The target is the RCK C-terminal domain of the Trk system potassium uptake protein TrkA, from Escherichia coli O6:H1.

Target sequence: LQVVNFAEGKVSLAVVKAYYGGPLIGNALSTMREHMPHIDTRVAAIFRHDRPIRPQGSTIVEAGDEVFFIAASQHIRAVMSELQR

Starting nanobody, numbered sequentially along the chain: EVQLVESGGRLVRTGGSLRLSCAASGDTLGVVAVGWFRQAPGKEREVVAEIFSVGGLTWHADFVKGRFTISRDNAKNTVYLQMNSLKPEDTAVYYCAALQIVTPTSLYKHWGQGTQVTVSS

The two are predicted to dock like this:
Amino acid sequence: LQVVNFAEGKVSLAVVKAYYGGPLIGNALSTMREHMPHIDTRVAAIFRHDRPIRPQGSTIVEAGDEVFFIAASQHIRAVMSELQR
Amino acid sequence: EVQLVESGGRLVRTGGSLRLSCAASGDTLGVVAVGWFRQAPGKEREVVAEIFSVGGLTWHADFVKGRFTISRDNAKNTVYLQMNSLKPEDTAVYYCAALQIVTPTSLYKHWGQGTQVTVSS
Repeated sequence: LQVVNFAEGKVSLAVVKAYYGGPLIGNALSTMREHMPHIDTRVAAIFRHDRPIRPQGSTIVEAGDEVFFIAASQHIRAVMSELQR
Repeated sequence: EVQLVESGGRLVRTGGSLRLSCAASGDTLGVVAVGWFRQAPGKEREVVAEIFSVGGLTWHADFVKGRFTISRDNAKNTVYLQMNSLKPEDTAVYYCAALQIVTPTSLYKHWGQGTQVTVSS
């Protein structure tokens, strides 16, 4: 679990590893905002088998993917908690 | 990896305006943020503004808020810094930098060569 801060601590980049049965698996990235409408977060990068995958709304996350998110730092804990439940 | 080239720096009078450009080339996959930084003689480099790769999210340092605006043209792979109401204190070499995720555990910051902005009285 990594968090990197930018903008004098106001913006955070975090990574979540997608796990089987978790909320990231099997859904297109575009549907994530429908599930978390009050949290302003964006997928910035995805790595699969240590190779980058371009994150598009149609991208389907698979188990083992490492998904990088950008959010306001005050929201990053809520984003991480929601995506790792 | 991504490569960056700044342009647009020049001499301008107090109160004037200037737009800096940061052109990106090479492999831009994994670039999560591009920022403008500046360094005046004898001072440490400081962040001016940042733009993030998704969502149009931007951030501006308090000392430039209301005067400078960072923006991006994706078709040209170019990030801009619009600088209005310039003051002599804004005189510096301006650099762009890109933060790129190269591996899941490695983030690299890539710098351009810088462009000189001089604001005269």

All structures and binding outcomes here are computed predictions, not measurements.

The first mutant is Leu99Phe, in the binder's CDR3 loop, where the leucine rests against target Phe6. Computed binding to the target is tighter, and this becomes the running best. The new ring keeps the Phe6 contact, while binder Val32 now reaches target Leu13 and binder Ala33 also meets Phe6. A broad aromatic side chain probably fills this hydrophobic patch better than leucine does.

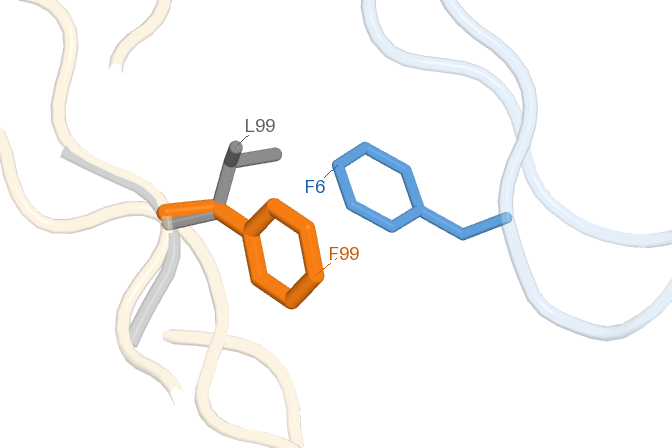
Leu99Phe beside target Phe6, with the old side chain in gray, the new one in orange and the target residue in blue. Only one of the repeated predictions is pictured each time, with dashes for its possible hydrogen bonds; a bond that most other predictions lack is treated as absent in the text.

Further along CDR3, Pro104Leu replaces a proline that lies against target Phe47 and Glu66. Predicted affinity is similar to that of the running best, so proline stays. Leucine touches the same two residues, suggesting that it supplies a comparable nonpolar surface.

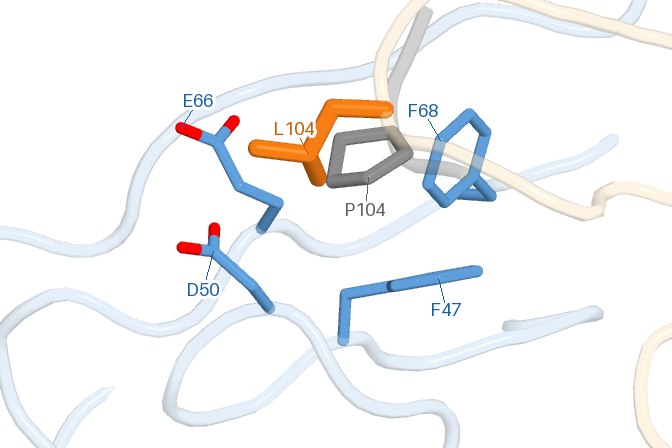
Pro104Leu with target Phe47, Asp50, Glu66 and Phe68.

In CDR1, Val32Tyr enlarges a side chain that touches target Leu13 and Ala44. The result is a large predicted affinity loss. Tyrosine keeps Leu13 but trades Ala44 for target Phe6 and Ile70. Binder Ile101 and Leu107 pick up contacts, but binder Ala33 and Glu50 stop packing against Phe6, and binder Val54 leaves Ala44. The ring seems too bulky to fit without unsettling its neighbors.

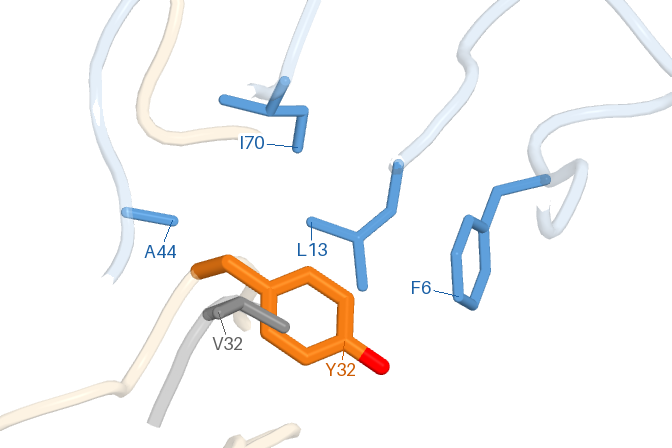
Val32Tyr with target Phe6, Leu13, Ala44 and Ile70.

Phe52Tyr adds a hydroxyl to a CDR2 ring nestled among target Phe6, Val11 and Ile70. Computed binding is essentially unaltered, and phenylalanine is retained. Tyrosine has the same partners, so the ring appears to do the work, with the hydroxyl adding little in this setting.

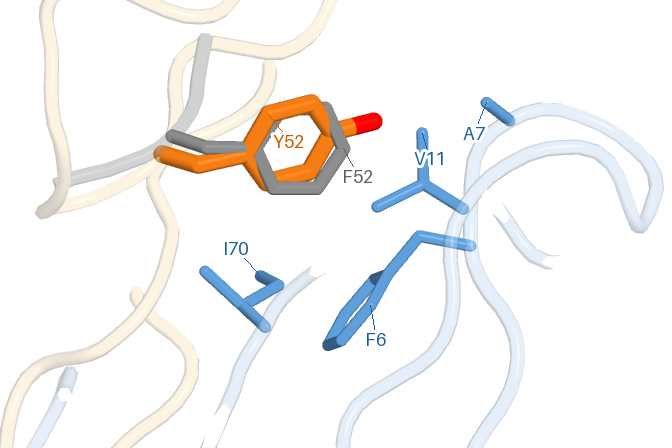
Phe52Tyr with target Phe6, Ala7, Val11 and Ile70.

Phe52Met/Ile101Phe changes that same ring along with a CDR3 isoleucine that contacts target Leu13, Phe47 and Phe68. Against the running best, predicted affinity is lower. Both new side chains keep the old partners, binder Val32 gains target Phe6, and binder Lys65 comes close to target Lys10, a like charge. A poorer fit or charge repulsion could be responsible, but the effects of the two substitutions cannot be separated.

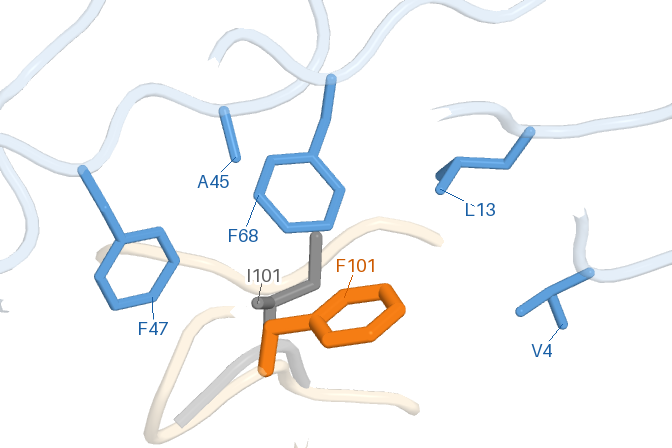
Ile101Phe with target Val4, Leu13, Ala45, Phe47 and Phe68.

Ala33Val/Ser53Thr alters a CDR1 alanine that touches target Phe6 and a CDR2 serine that only grazes target Ala44. The pair brings a predicted affinity gain, and both substitutions join the running best. Binder Val33 stays against Phe6, while Thr53 makes no consistent contact with the target. Valine may fill the space beside Phe6 more snugly, though threonine could also help by shaping its loop.

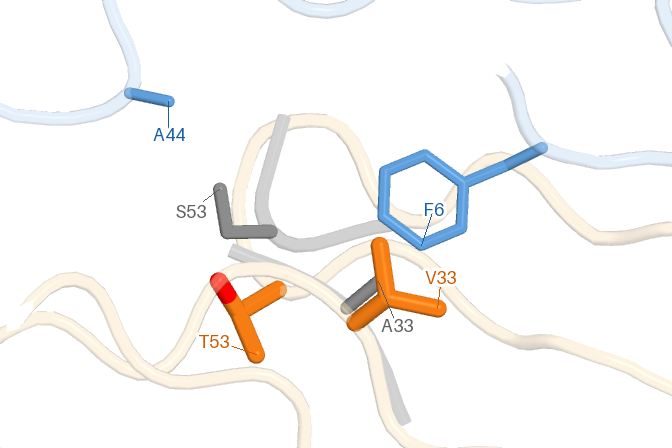
Ala33Val/Ser53Thr with target Phe6 and Ala44.

Gly55Asp/Phe99Leu puts a charge on a CDR2 position that brushes target Arg42, and returns binder residue 99, against target Phe6, to leucine. Computed binding is far weaker. Binder Asp55 forms a salt bridge with Arg42 and Leu99 still meets Phe6, but binder Leu57 loses target Val11. Giving up the ring at 99 probably explains some of the drop, and the loop may also miss glycine's flexibility. The salt bridge is not enough to compensate.

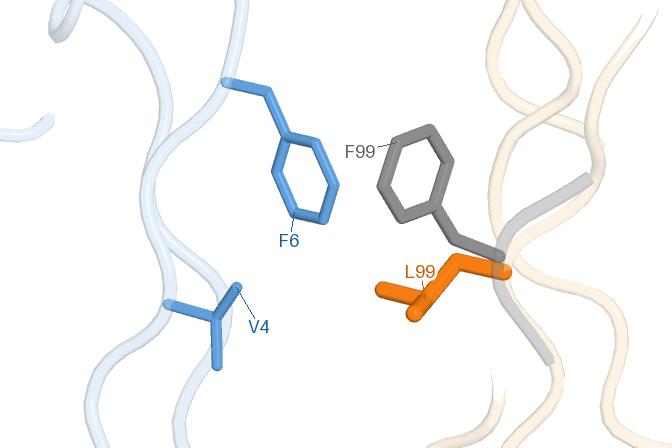
Phe99Leu with target Val4 and Phe6.

Back in CDR1, Leu29Arg replaces a leucine lying across target Pro52 and Arg54. Predicted affinity is about level with the running best, which keeps its leucine. The new arginine holds on to Pro52 but no longer touches Arg54. Its long, flexible stem may stand in for leucine's nonpolar surface.

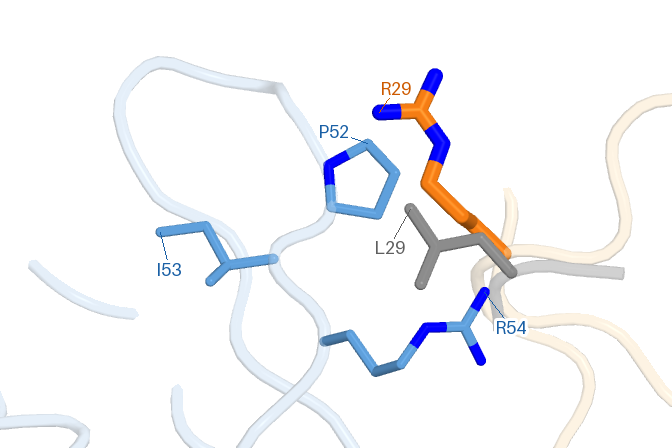
Leu29Arg with target Pro52, Ile53 and Arg54.

Thr53Asn revisits the CDR2 threonine that has no lasting partner on the target. The prediction is a gain in affinity, making this mutant the running best. Asparagine settles against target Ala44 and forms a hydrogen bond to its backbone. Its amide reaches farther than the hydroxyl of serine or threonine, which likely lets it engage a backbone group on this target strand.

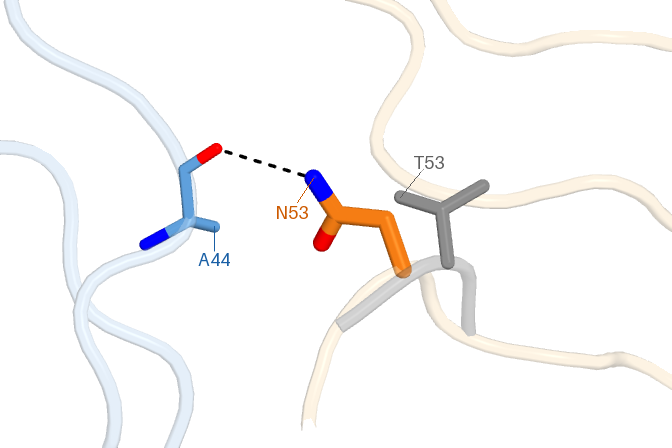
Thr53Asn with target Ala44.

Asn53Leu/Phe99Leu places leucine at both the position bonded to target Ala44 and the one facing target Phe6. Binding is computed to be much weaker. Binder Leu53 cannot make the side-chain hydrogen bond and has no stable target contact, although Leu99 keeps Phe6. Binder Val54 and Ile101 lose target Ile70 and Leu13, respectively, and binder Asp62 approaches the similarly charged target Glu8. Given the earlier single substitutions, both changes probably contribute.

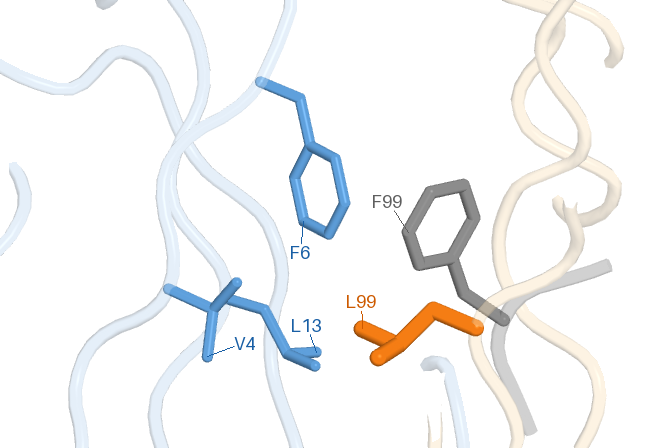
Phe99Leu with target Val4, Phe6 and Leu13.

Phe99Leu/Thr103Ser pairs the same swap beside target Phe6 with the trimming of a CDR3 threonine that skims target Phe47. Predicted affinity is lower than for the running best. Binder Leu99 remains on Phe6, and Ser103 makes only glancing contact with target Phe47 and Phe68. Binder Ile101 loses target Leu13, and binder Leu107 loses target Val4. The missing ring is the likelier cause, judging by the first mutant, though the serine is not tested alone.

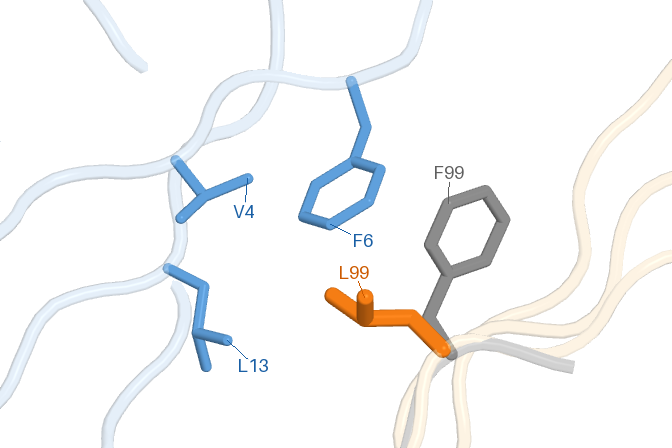
Phe99Leu among target Val4, Phe6 and Leu13.

Pro104Ile returns to the CDR3 proline against target Phe47 and Glu66. The outcome is a predicted loss of affinity. Isoleucine keeps both partners, but the surrounding packing shifts: binder Phe99 takes over target Leu13 and Val4 from binder Ile101 and Leu107, and binder Val32 gains target Ile70. Since leucine is tolerated here in an earlier design, the trouble may be isoleucine's branch close to the backbone, which could distort the loop.

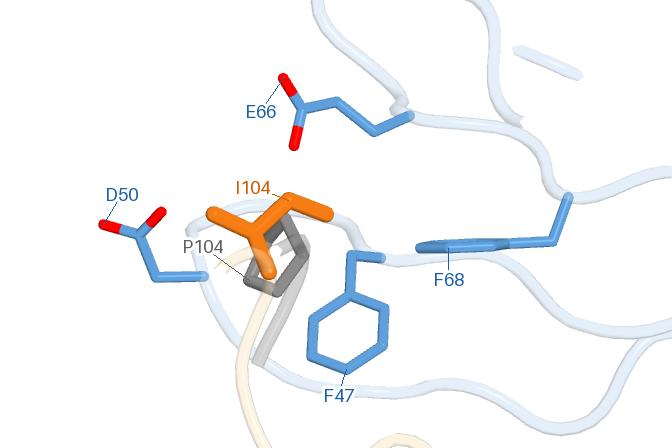
Pro104Ile with target Phe47, Asp50, Glu66 and Phe68.

In CDR2, Val54Phe replaces a valine that sits among target Arg42, Ala44 and Ile70. Computed binding weakens sharply. The ring spreads over target Asp40, Thr41, Arg42, Ile70 and Ala71, but binder Asn53 loses both its hydrogen bond and its packing with Ala44, and binder Leu57 comes off target Val11. The larger side chain seems to win its own contacts by pushing the rest of the loop out of place.

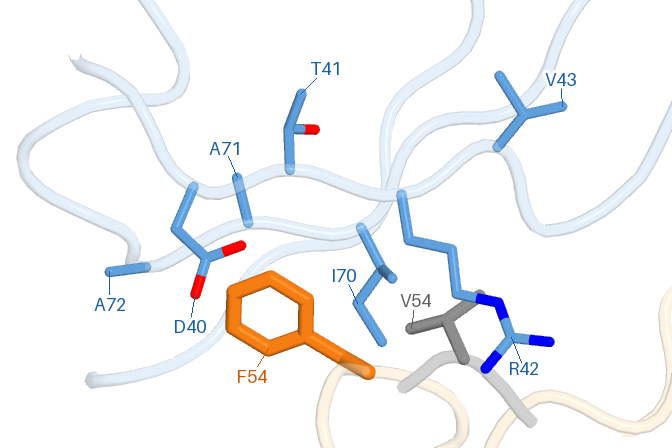
Val54Phe with target Asp40 through Val43 and Ile70 through Ala72.

Val33Ile adds one carbon to the CDR1 valine beside target Phe6. Predicted affinity falls below that of the running best. Isoleucine still touches Phe6, and the contacts do not explain the difference. One possibility is that the space accommodates alanine or valine but little more.

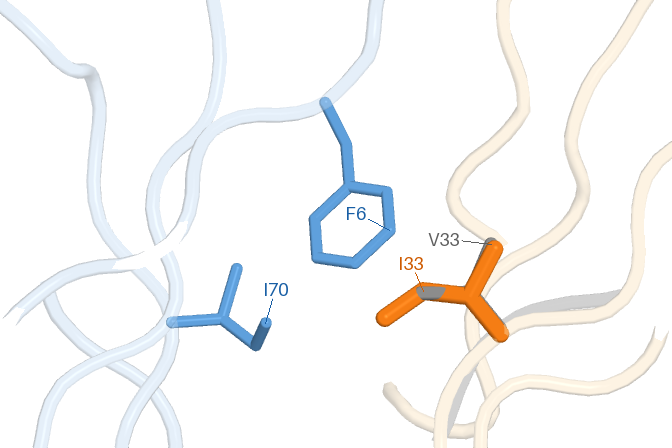
Val33Ile with target Phe6 and Ile70.

Val33Ile/Phe52Tyr combines that substitution beside target Phe6 with a hydroxyl on the CDR2 ring, which now touches target Phe6 and Val11. The predicted affinity loss is large. Binder Ile33 keeps Phe6, but Tyr52 exchanges it for target Ile70. Binder Asn53, Leu57 and Ile101 also stop packing against target Ala44, Val11 and Leu13, respectively. Tyrosine alone is neutral in an earlier design with alanine at 33, so two enlarged side chains may be crowding each other around Phe6.

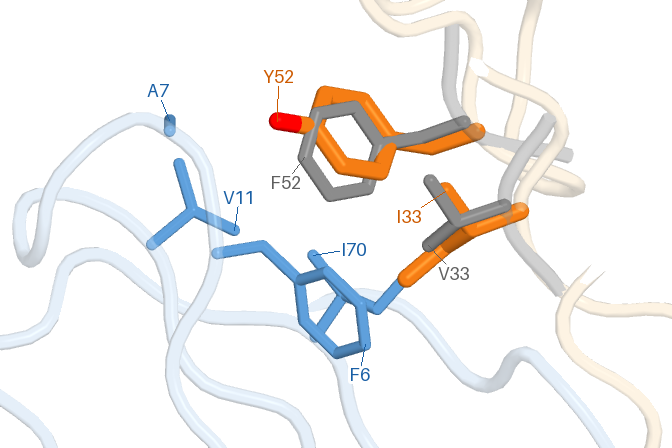
Val33Ile/Phe52Tyr with target Phe6, Ala7, Val11 and Ile70.

Leu29Phe puts a ring in place of the CDR1 leucine on target Pro52 and Arg54. Computed binding is weaker. Phenylalanine keeps both contacts, while binder Ile101 loses target Leu13. The local contacts offer no clear cause, though a rigid ring may adapt less easily here than leucine or arginine.

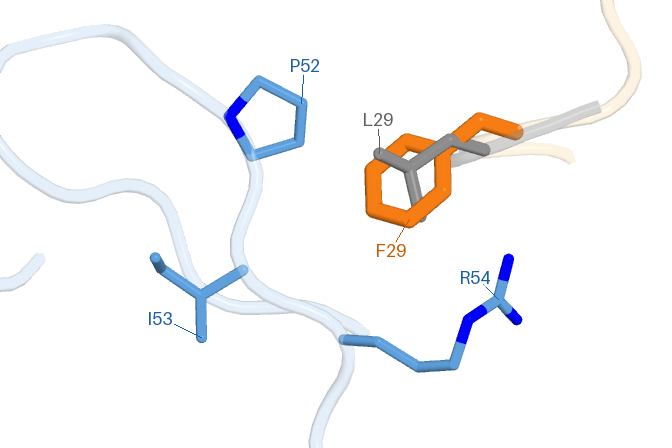
Leu29Phe with target Pro52, Ile53 and Arg54.

The best design overall carries Ala33Val/Ser53Asn/Leu99Phe relative to the start. It is predicted to bind far better than the starting nanobody, and its interface is modeled with confidence.

Final sequence: EVQLVESGGRLVRTGGSLRLSCAASGDTLGVVVVGWFRQAPGKEREVVAEIFNVGGLTWHADFVKGRFTISRDNAKNTVYLQMNSLKPEDTAVYYCAAFQIVTPTSLYKHWGQGTQVTVSS

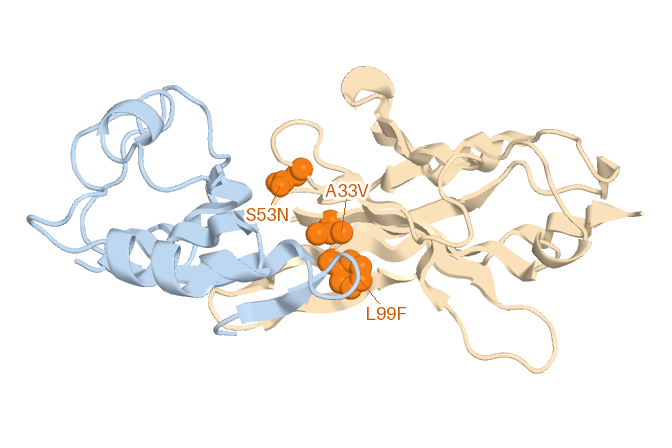
The final complex, with the target in pale blue, the binder in pale orange and the side chains of Ala33Val/Ser53Asn/Leu99Phe as orange spheres.

For this target, the predictions favor a close hydrophobic fit around its Phe6. On the binder, that means phenylalanine over leucine at 99, a compact valine at 33 and phenylalanine at 52. They also favor polar side chains that reach the target's backbone: binder Asn53 bonds to target Ala44, and binder Glu50, which is never varied, bonds to target Ala7.

Around that center, the preferred design keeps modest nonpolar side chains. Binder Val32 and Val54 flank target Ala44, binder Ile101 covers target Leu13, Phe47 and Phe68, and binder Pro104 meets target Phe47 and Glu66. Binder Leu57, Trp59 and Leu107 add packing whose importance is untested. There is some latitude at binder position 29, where arginine can replace leucine, and at 104, where leucine can replace proline.

The predictions argue against aromatic rings at binder positions 32, 54 and, less strongly, 29, and against isoleucine at 33 or 104, especially isoleucine at 33 alongside tyrosine at 52. They favor side chains that fit the available space and leave their neighbors' contacts intact.